# Antibody substitutions against a HEPN domain-containing protein from Segatella

Target, a HEPN domain-containing protein from Segatella: MKNGYVETAANRLYYAAYYAVSALLISYKYEASTHNGVIQMFGKVFLRNNIIDKKYGKTFNQLFSLRLTGDYEDRHILDMETEVLPLVEPAKELIDLVSEMAKKQLKELTL

Starting antibody Fv, numbered sequentially along each chain: VH: EVQLQQSGAELVKPGASVKLSCTASGFTITDYHMHWVKQRPEKGLEWIGRIHPENGNIKYDPKFQDKATITADTSSNTAYLQLSSLTSEDTAVYYCAGDDDLGMKYWGQGTTLTVSS VL: DIQMTQSPASLSASVGETVTITCRASGNIGNKLAWYQQKQGKSPQLLVYNADLLADGVPSRFSGSGSGTQYSLKINSLQPEDFGSYYCQHYYGGSFTFGGGTKLEIK

This is the structural model for those sequences.
Amino acid sequence: MKNGYVETAANRLYYAAYYAVSALLISYKYEASTHNGVIQMFGKVFLRNNIIDKKYGKTFNQLFSLRLTGDYEDRHILDMETEVLPLVEPAKELIDLVSEMAKKQLKELTL
Amino acid sequence: EVQLQQSGAELVKPGASVKLSCTASGFTITDYHMHWVKQRPEKGLEWIGRIHPENGNIKYDPKFQDKATITADTSSNTAYLQLSSLTSEDTAVYYCAGDDDLGMKYWGQGTTLTVSS
Amino acid sequence: DIQMTQSPASLSASVGETVTITCRASGNIGNKLAWYQQKQGKSPQLLVYNADLLADGVPSRFSGSGSGTQYSLKINSLQPEDFGSYYCQHYYGGSFTFGGGTKLEIK
Repeated sequence: MKNGYVETAANRLYYAAYYAVSALLISYKYEASTHNGVIQMFGKVFLRNNIIDKKYGKTFNQLFSLRLTGDYEDRHILDMETEVLPLVEPAKELIDLVSEMAKKQLKELTL
Repeated sequence: EVQLQQSGAELVKPGASVKLSCTASGFTITDYHMHWVKQRPEKGLEWIGRIHPENGNIKYDPKFQDKATITADTSSNTAYLQLSSLTSEDTAVYYCAGDDDLGMKYWGQGTTLTVSS
Repeated sequence: DIQMTQSPASLSASVGETVTITCRASGNIGNKLAWYQQKQGKSPQLLVYNADLLADGVPSRFSGSGSGTQYSLKINSLQPEDFGSYYCQHYYGGSFTFGGGTKLEIK
């Protein structure tokens, strides 16, 4: 069904970002294994000190909000064109940035 | 606004079991770890274990592995601690705590358990 | 099986003094250390996590420091509300172990 596609896409987009941000945190020796912990620690470690532009924090919070709507099956039905598709490119940018930072950090730890 | 409300004091006999509850308001337990902590005055704080309610993973301190059973009911936003084969050593205050990887930042009010013959 | 040795077990001090409480781990815990305050008859409250990060709402007169196996909590300019018990706690390697506690009493 169409709504099943939208909710699955939103969920996958969020988890892709979640795992990328989690990998960045781990590369800097921060442990976060809860959704709230990953969000809070990303902000405290990278956004508060402007190591990462605050716009990426906005993107991550927007993806988390989509995950809550889709996972809880509440009255709000996600719209692909207005709610999910506009976040695809920002999410890719976020994932690419934090993945490259994590790879760089991990390489420095082994050298 | 955030609150962990624990069940009331219990007076039980040795050999019995008891189940304590901890209900969260102001947050959903699936976004947190839920911990249980024992306190006897002479022993200070002792960690019992924790549950990750979203995926069901549980970790216990080895001292409590055969004493405690931690569960969660996400539909009621409640964590539980069951203690079995009670002895006088189980007489204590039991706290639940919520932890979002930034430490145990939300604590319940504690439940006093008295094990007496 | 990392043990936490907290010292001193008790400490008397006056309002306005600066005190330091220490914790030693039996192995490297990678700054996975928290500090808690517990006032008489109350639940514990988080002060510090990750060794030196202050929890939200905690006054700046509290500070944590340390690395490896040695950690400290410093309380500058003690206030009347700071008296009570203090606990360190590591969360390294999937276990959570509290120190024995420090009772801070008014002199």

All structures and binding outcomes here come from computation, and none is measured.

## Heavy-chain CDR-H1 and CDR-H2

Trial 1 makes the heavy-chain substitution D31N, and predicted binding is improved. Asp31 in CDR-H1 forms a salt bridge with target Arg67. Asn31 hydrogen-bonds to that arginine instead, rests against target His35 and Phe64, and makes a backbone-to-backbone hydrogen bond with target Asn36. A neutral amide probably settles beside these rings more easily than a carboxylate, which is costly to strip of water. This variant becomes the baseline.

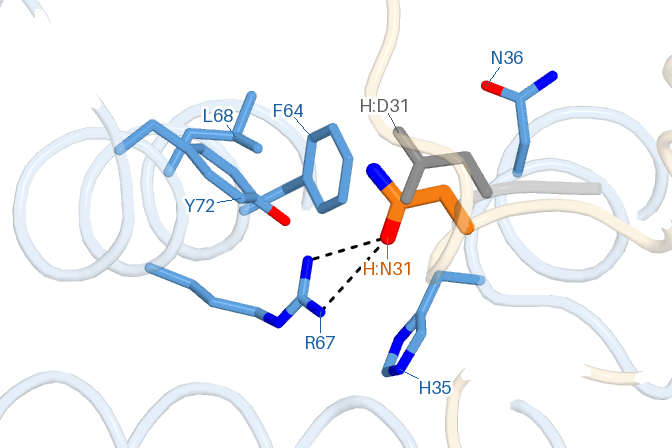
Heavy-chain D31N with target His35, Asn36, Phe64 and Arg67; the old side chain is gray, the new one orange and the target blue. In every panel, a dashed line is a polar contact in that particular model; the text goes by what most predictions agree on, which may be fewer bonds.

In trial 2, heavy-chain E54A is predicted to bind far more weakly. Glu54 in CDR-H2 hydrogen-bonds to target Tyr15 and His35 and lies against the histidine. The variant cannot be placed reliably on the target, plausibly because alanine has neither the reach nor the polar atoms for those bonds. Glu54 stays.

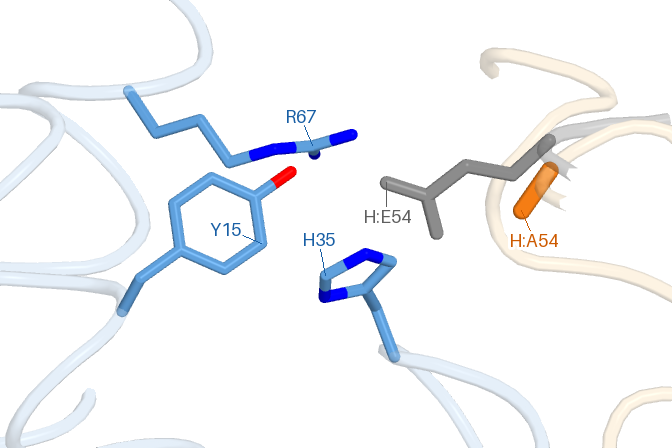
Heavy-chain E54A overlaid on the baseline pose, with target Tyr15, His35 and Arg67.

## CDR-H3 and the light chain

Trial 3 pairs heavy-chain D101L with light-chain S95P and is far inferior by the score. Asp101 in CDR-H3 nestles against target Ala32, Ser33, Thr34 and Gly37, hydrogen-bonding to both the backbone and side chains of Ser33 and Thr34. Ser95 in CDR-L3 has no persistent target contact. The variant's binding mode is uncertain. Leucine's inability to make those bonds is the likelier cause, although proline could also distort CDR-L3. Both are dropped.

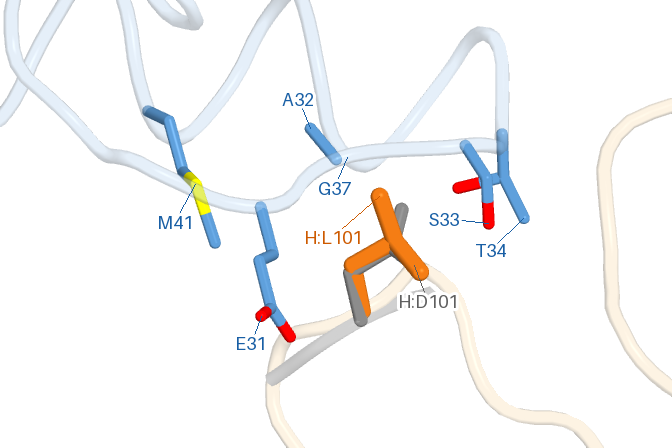
Heavy-chain D101L overlaid on the baseline pose, with target Ala32, Ser33, Thr34 and Gly37.

With light-chain K32G in trial 4, predicted binding is weaker. Lys32 in CDR-L1 only grazes target Glu31, and glycine makes no lasting contact. So marginal a contact explains little, but the lysine may provide charge attraction, or glycine may loosen the loop. Lys32 is retained.

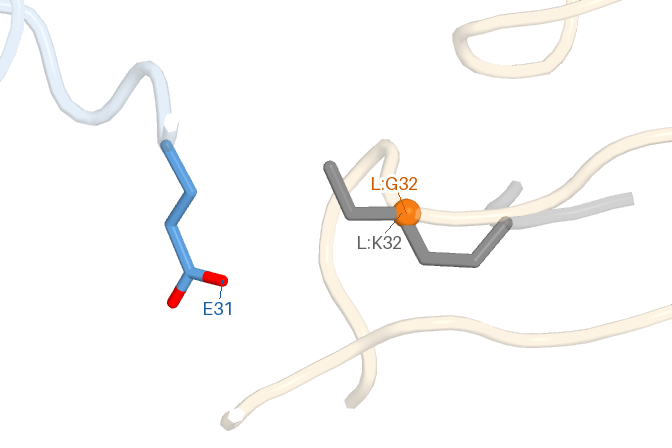
Light-chain K32G with target Glu31.

Trial 5 tests heavy-chain D101N alone, and predicted binding is greatly reduced. Asp101's bonds to target Ser33 and Thr34 give way to an unresolved pose. Asparagine is nearly the same size but loses the charge and swaps an acceptor oxygen for a donor group, which suggests that this target loop needs a carboxylate. The baseline stands.

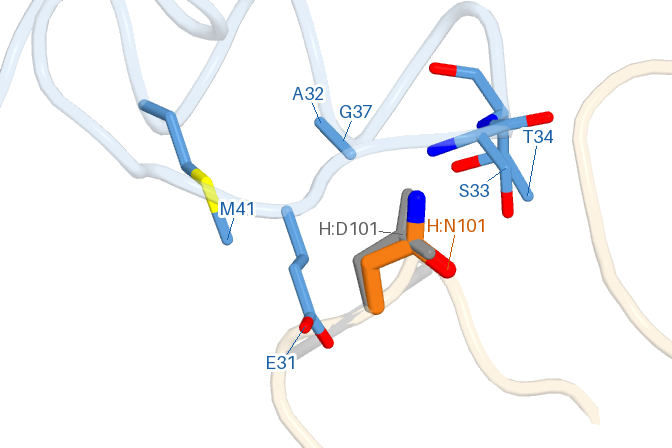
Heavy-chain D101N overlaid on the baseline pose, with target Ala32, Ser33, Thr34 and Gly37.

## The heavy-chain loops around target His35 and Asn36

Heavy-chain T28S and D100L, combined in trial 6, are predicted to bind much more weakly. Thr28 in CDR-H1 just brushes target Tyr72, whereas Asp100 in CDR-H3 sits against target Asn36 and hydrogen-bonds to it. No dependable complex emerges. Losing that bond to a nonpolar leucine seems the larger disturbance, but the effects are not separated. Neither is kept.

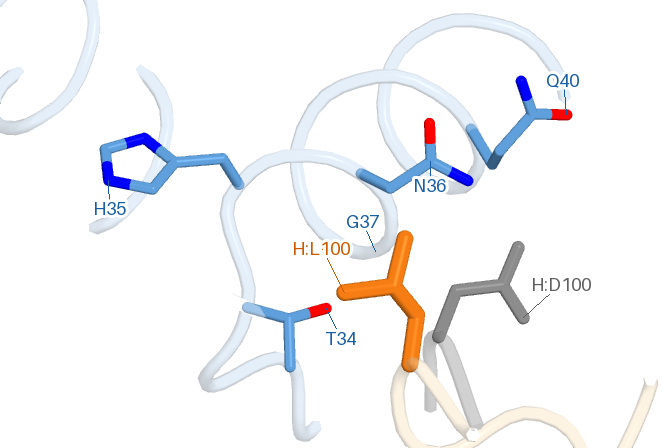
Heavy-chain D100L overlaid on the baseline pose, with target Thr34, Asn36 and Gly37.

Trial 7 introduces heavy-chain Y32R and E54Y, and the variant is far inferior by the score. In the baseline, Tyr32 in CDR-H1 leans on target Asn36 and hydrogen-bonds to it, while Glu54 engages target Tyr15 and His35. The new contacts cannot be determined. Removing Glu54 might suffice, given trial 2, so arginine cannot be judged separately. Both are discarded.

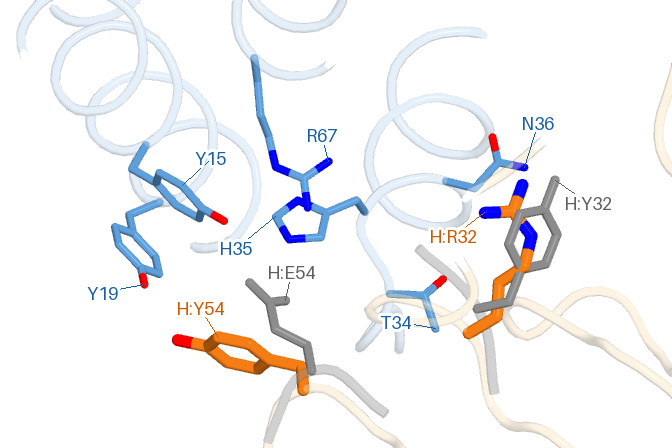
Heavy-chain Y32R and E54Y overlaid on the baseline pose, with target Tyr15, His35, Asn36 and Arg67.

In trial 8, heavy-chain Y32F and light-chain Y49F leave predicted binding essentially unchanged. Heavy-chain Phe32 still lies against target Asn36 but loses the hydrogen bond. In the light-chain framework, Phe49 presses on target Lys44, which Tyr49 only skims. Heavy-chain Asn31 also gains a backbone hydrogen bond to target Thr34. Either the hydroxyls matter little, or gains and losses cancel. The baseline keeps both tyrosines.

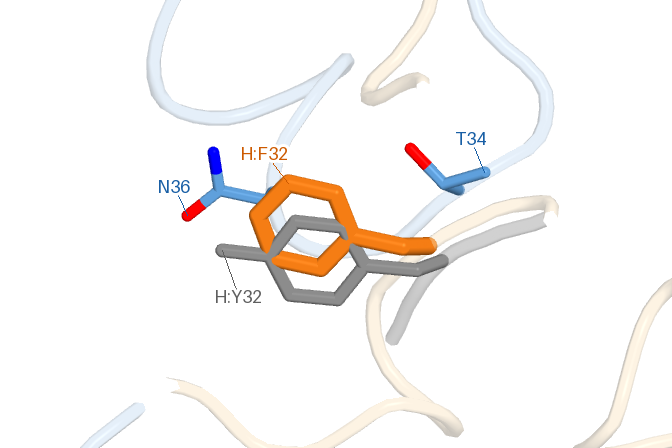
Heavy-chain Y32F with target Thr34 and Asn36.

## CDR-H1 and CDR-H3 across the target loops and helix

Trial 9 makes heavy-chain T28R and H33Y, and predicted binding is stronger. Where Thr28 hardly reaches target Tyr72, the longer, positive Arg28 lies against target Asp71 and forms a salt bridge with it. Tyr33 in CDR-H1 preserves histidine's hydrogen bond to target Ser33 and its contact with target Thr34. The salt bridge is the most visible explanation, though neither substitution is tested alone. Both enter the baseline.

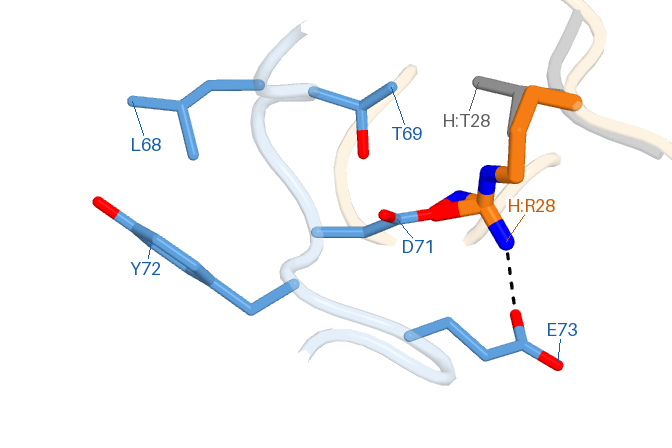
Heavy-chain T28R with target Asp71 and Tyr72.

Trial 10, with heavy-chain D99E and L102M in CDR-H3, is superior by the score. Glu99, like Asp99, makes only glancing contact with target Thr34. Met102 covers the same helical patch as Leu102: target Gln40, Met41 and Lys44. Flexible methionine may fit that surface more closely, but the unchanged contacts do not explain the gain or assign it to either substitution. Both are carried forward.

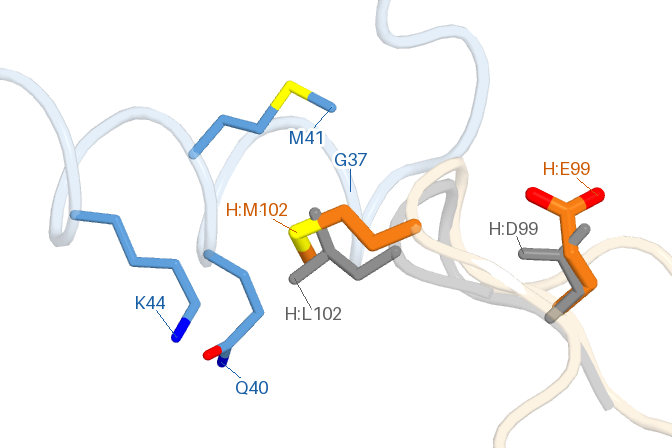
Heavy-chain D99E and L102M with target Gln40, Met41 and Lys44.

Trial 11 combines heavy-chain D100Y with light-chain Y49I, and predicted binding is greatly reduced. The substitutions replace Asp100, bonded to target Asn36, and Tyr49, at the fringe of target Lys44. The variant's placement is unreliable. A bulky ring may not fit where the short aspartate sits, although isoleucine could contribute. The baseline is unchanged.

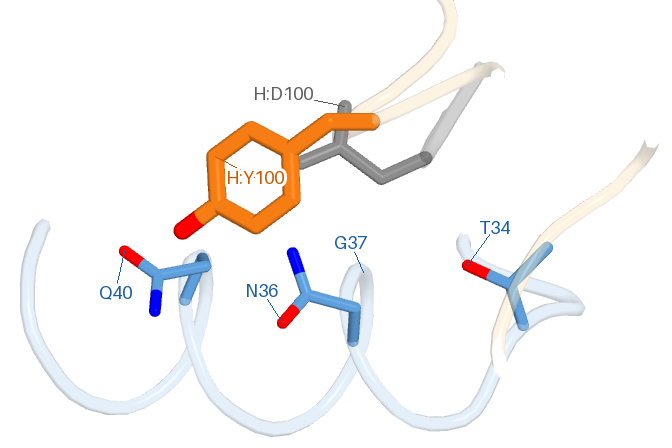
Heavy-chain D100Y overlaid on the baseline pose, with target Thr34, Asn36, Gly37 and Gln40.

## CDR-H2 and CDR-H3 at the polar center

In trial 12, heavy-chain E54Q is predicted to bind far more weakly. In the current baseline, Glu54 forms a salt bridge with target Arg67 as well as its bonds to target Tyr15 and His35. Glutamine preserves the length, yet yields no trustworthy pose. Together with the alanine and tyrosine variants, this points to a need for the negative carboxylate. Glu54 remains.

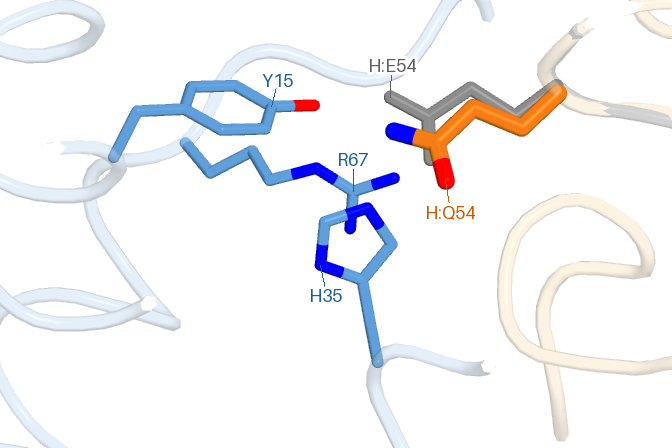
Heavy-chain E54Q overlaid on the baseline pose, with target Tyr15, His35 and Arg67.

Heavy-chain H52N and D101L together, in trial 13, give much weaker predicted binding. His52 in CDR-H2 hydrogen-bonds to the backbone of target Ser33, a residue that Asp101 also holds. The variant's contacts are undefined. Since earlier replacements of Asp101 fare similarly, this says little about asparagine at position 52. Neither is adopted.

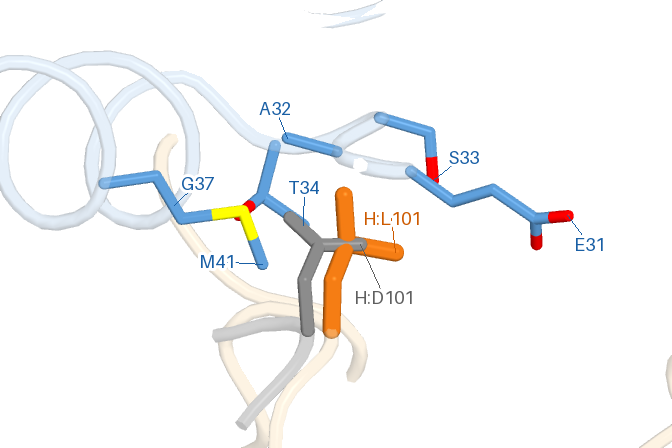
Heavy-chain D101L overlaid on the baseline pose, with target Ala32, Ser33, Thr34 and Gly37.

Trial 14 tries heavy-chain D101T, which is far inferior by the score. No well-defined interface replaces Asp101's hold on target Ser33 and Thr34. Threonine is small and polar, but its neutral hydroxyl presumably cannot reproduce a carboxylate's hydrogen-bond network. Asp101 stays.

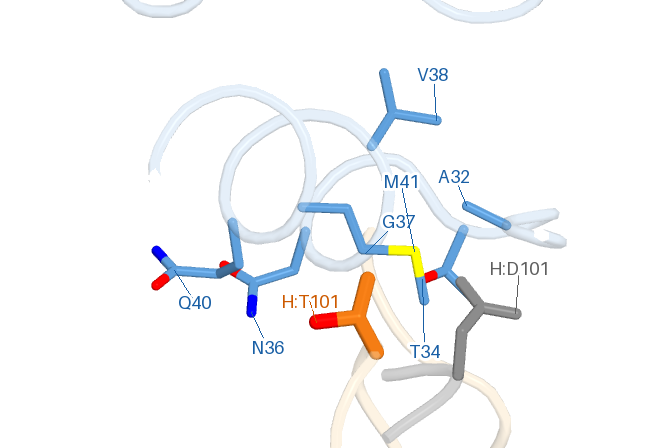
Heavy-chain D101T overlaid on the baseline pose, with target Ala32, Thr34 and Gly37.

With heavy-chain D100Q in trial 15, predicted binding is sharply reduced. Asp100 bonds to target Asn36, and although glutamine can also hydrogen-bond, the variant has no clear binding mode. Like leucine and tyrosine, it is larger and uncharged, so size, charge or both may matter. Asp100 is retained.

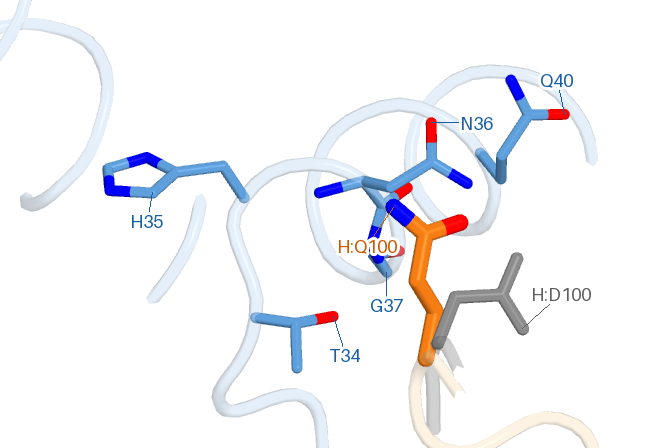
Heavy-chain D100Q overlaid on the baseline pose, with target Thr34, Asn36, Gly37 and Gln40.

## What the predictions favor

The best design is the trial 10 variant, carrying heavy-chain T28R, D31N, H33Y, D99E and L102M. It is predicted to bind far more tightly than the start, with moderate confidence in the modelled interface.

Final sequence: VH: EVQLQQSGAELVKPGASVKLSCTASGFRITNYYMHWVKQRPEKGLEWIGRIHPENGNIKYDPKFQDKATITADTSSNTAYLQLSSLTSEDTAVYYCAGEDDMGMKYWGQGTTLTVSS VL: DIQMTQSPASLSASVGETVTITCRASGNIGNKLAWYQQKQGKSPQLLVYNADLLADGVPSRFSGSGSGTQYSLKINSLQPEDFGSYYCQHYYGGSFTFGGGTKLEIK

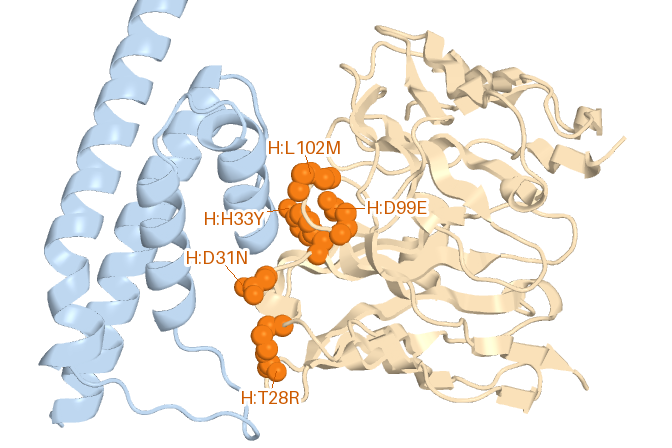
The final complex, with the target pale blue, the antibody pale orange and side chains that differ from the start as orange spheres.

The predictions favor heavy-chain carboxylates at the center of the interface: Asp101 against target Ser33 and Thr34, Asp100 against target Asn36, and Glu54 between target Tyr15, His35 and Arg67. Heavy-chain His52 and Tyr32 add polar contact with the same target loop and adjoining helix, and phenylalanine appears tolerable at position 32.

Around this core, they favor neutral heavy-chain Asn31 beside target His35 and Phe64. They also favor positive heavy-chain Arg28 facing target Asp71 together with Tyr33 near target Ser33, and hydrophobic heavy-chain Met102 over target Gln40, Met41 and Lys44 together with Glu99. These four substitutions are supported only as pairs. In the final model, light-chain Lys32 and Asp56 add salt bridges to target Glu31 and Lys44, respectively.

The predictions argue against trimming light-chain Lys32 to glycine and, most strongly, against replacing heavy-chain Glu54, Asp100 or Asp101 with uncharged side chains, even closely related amides.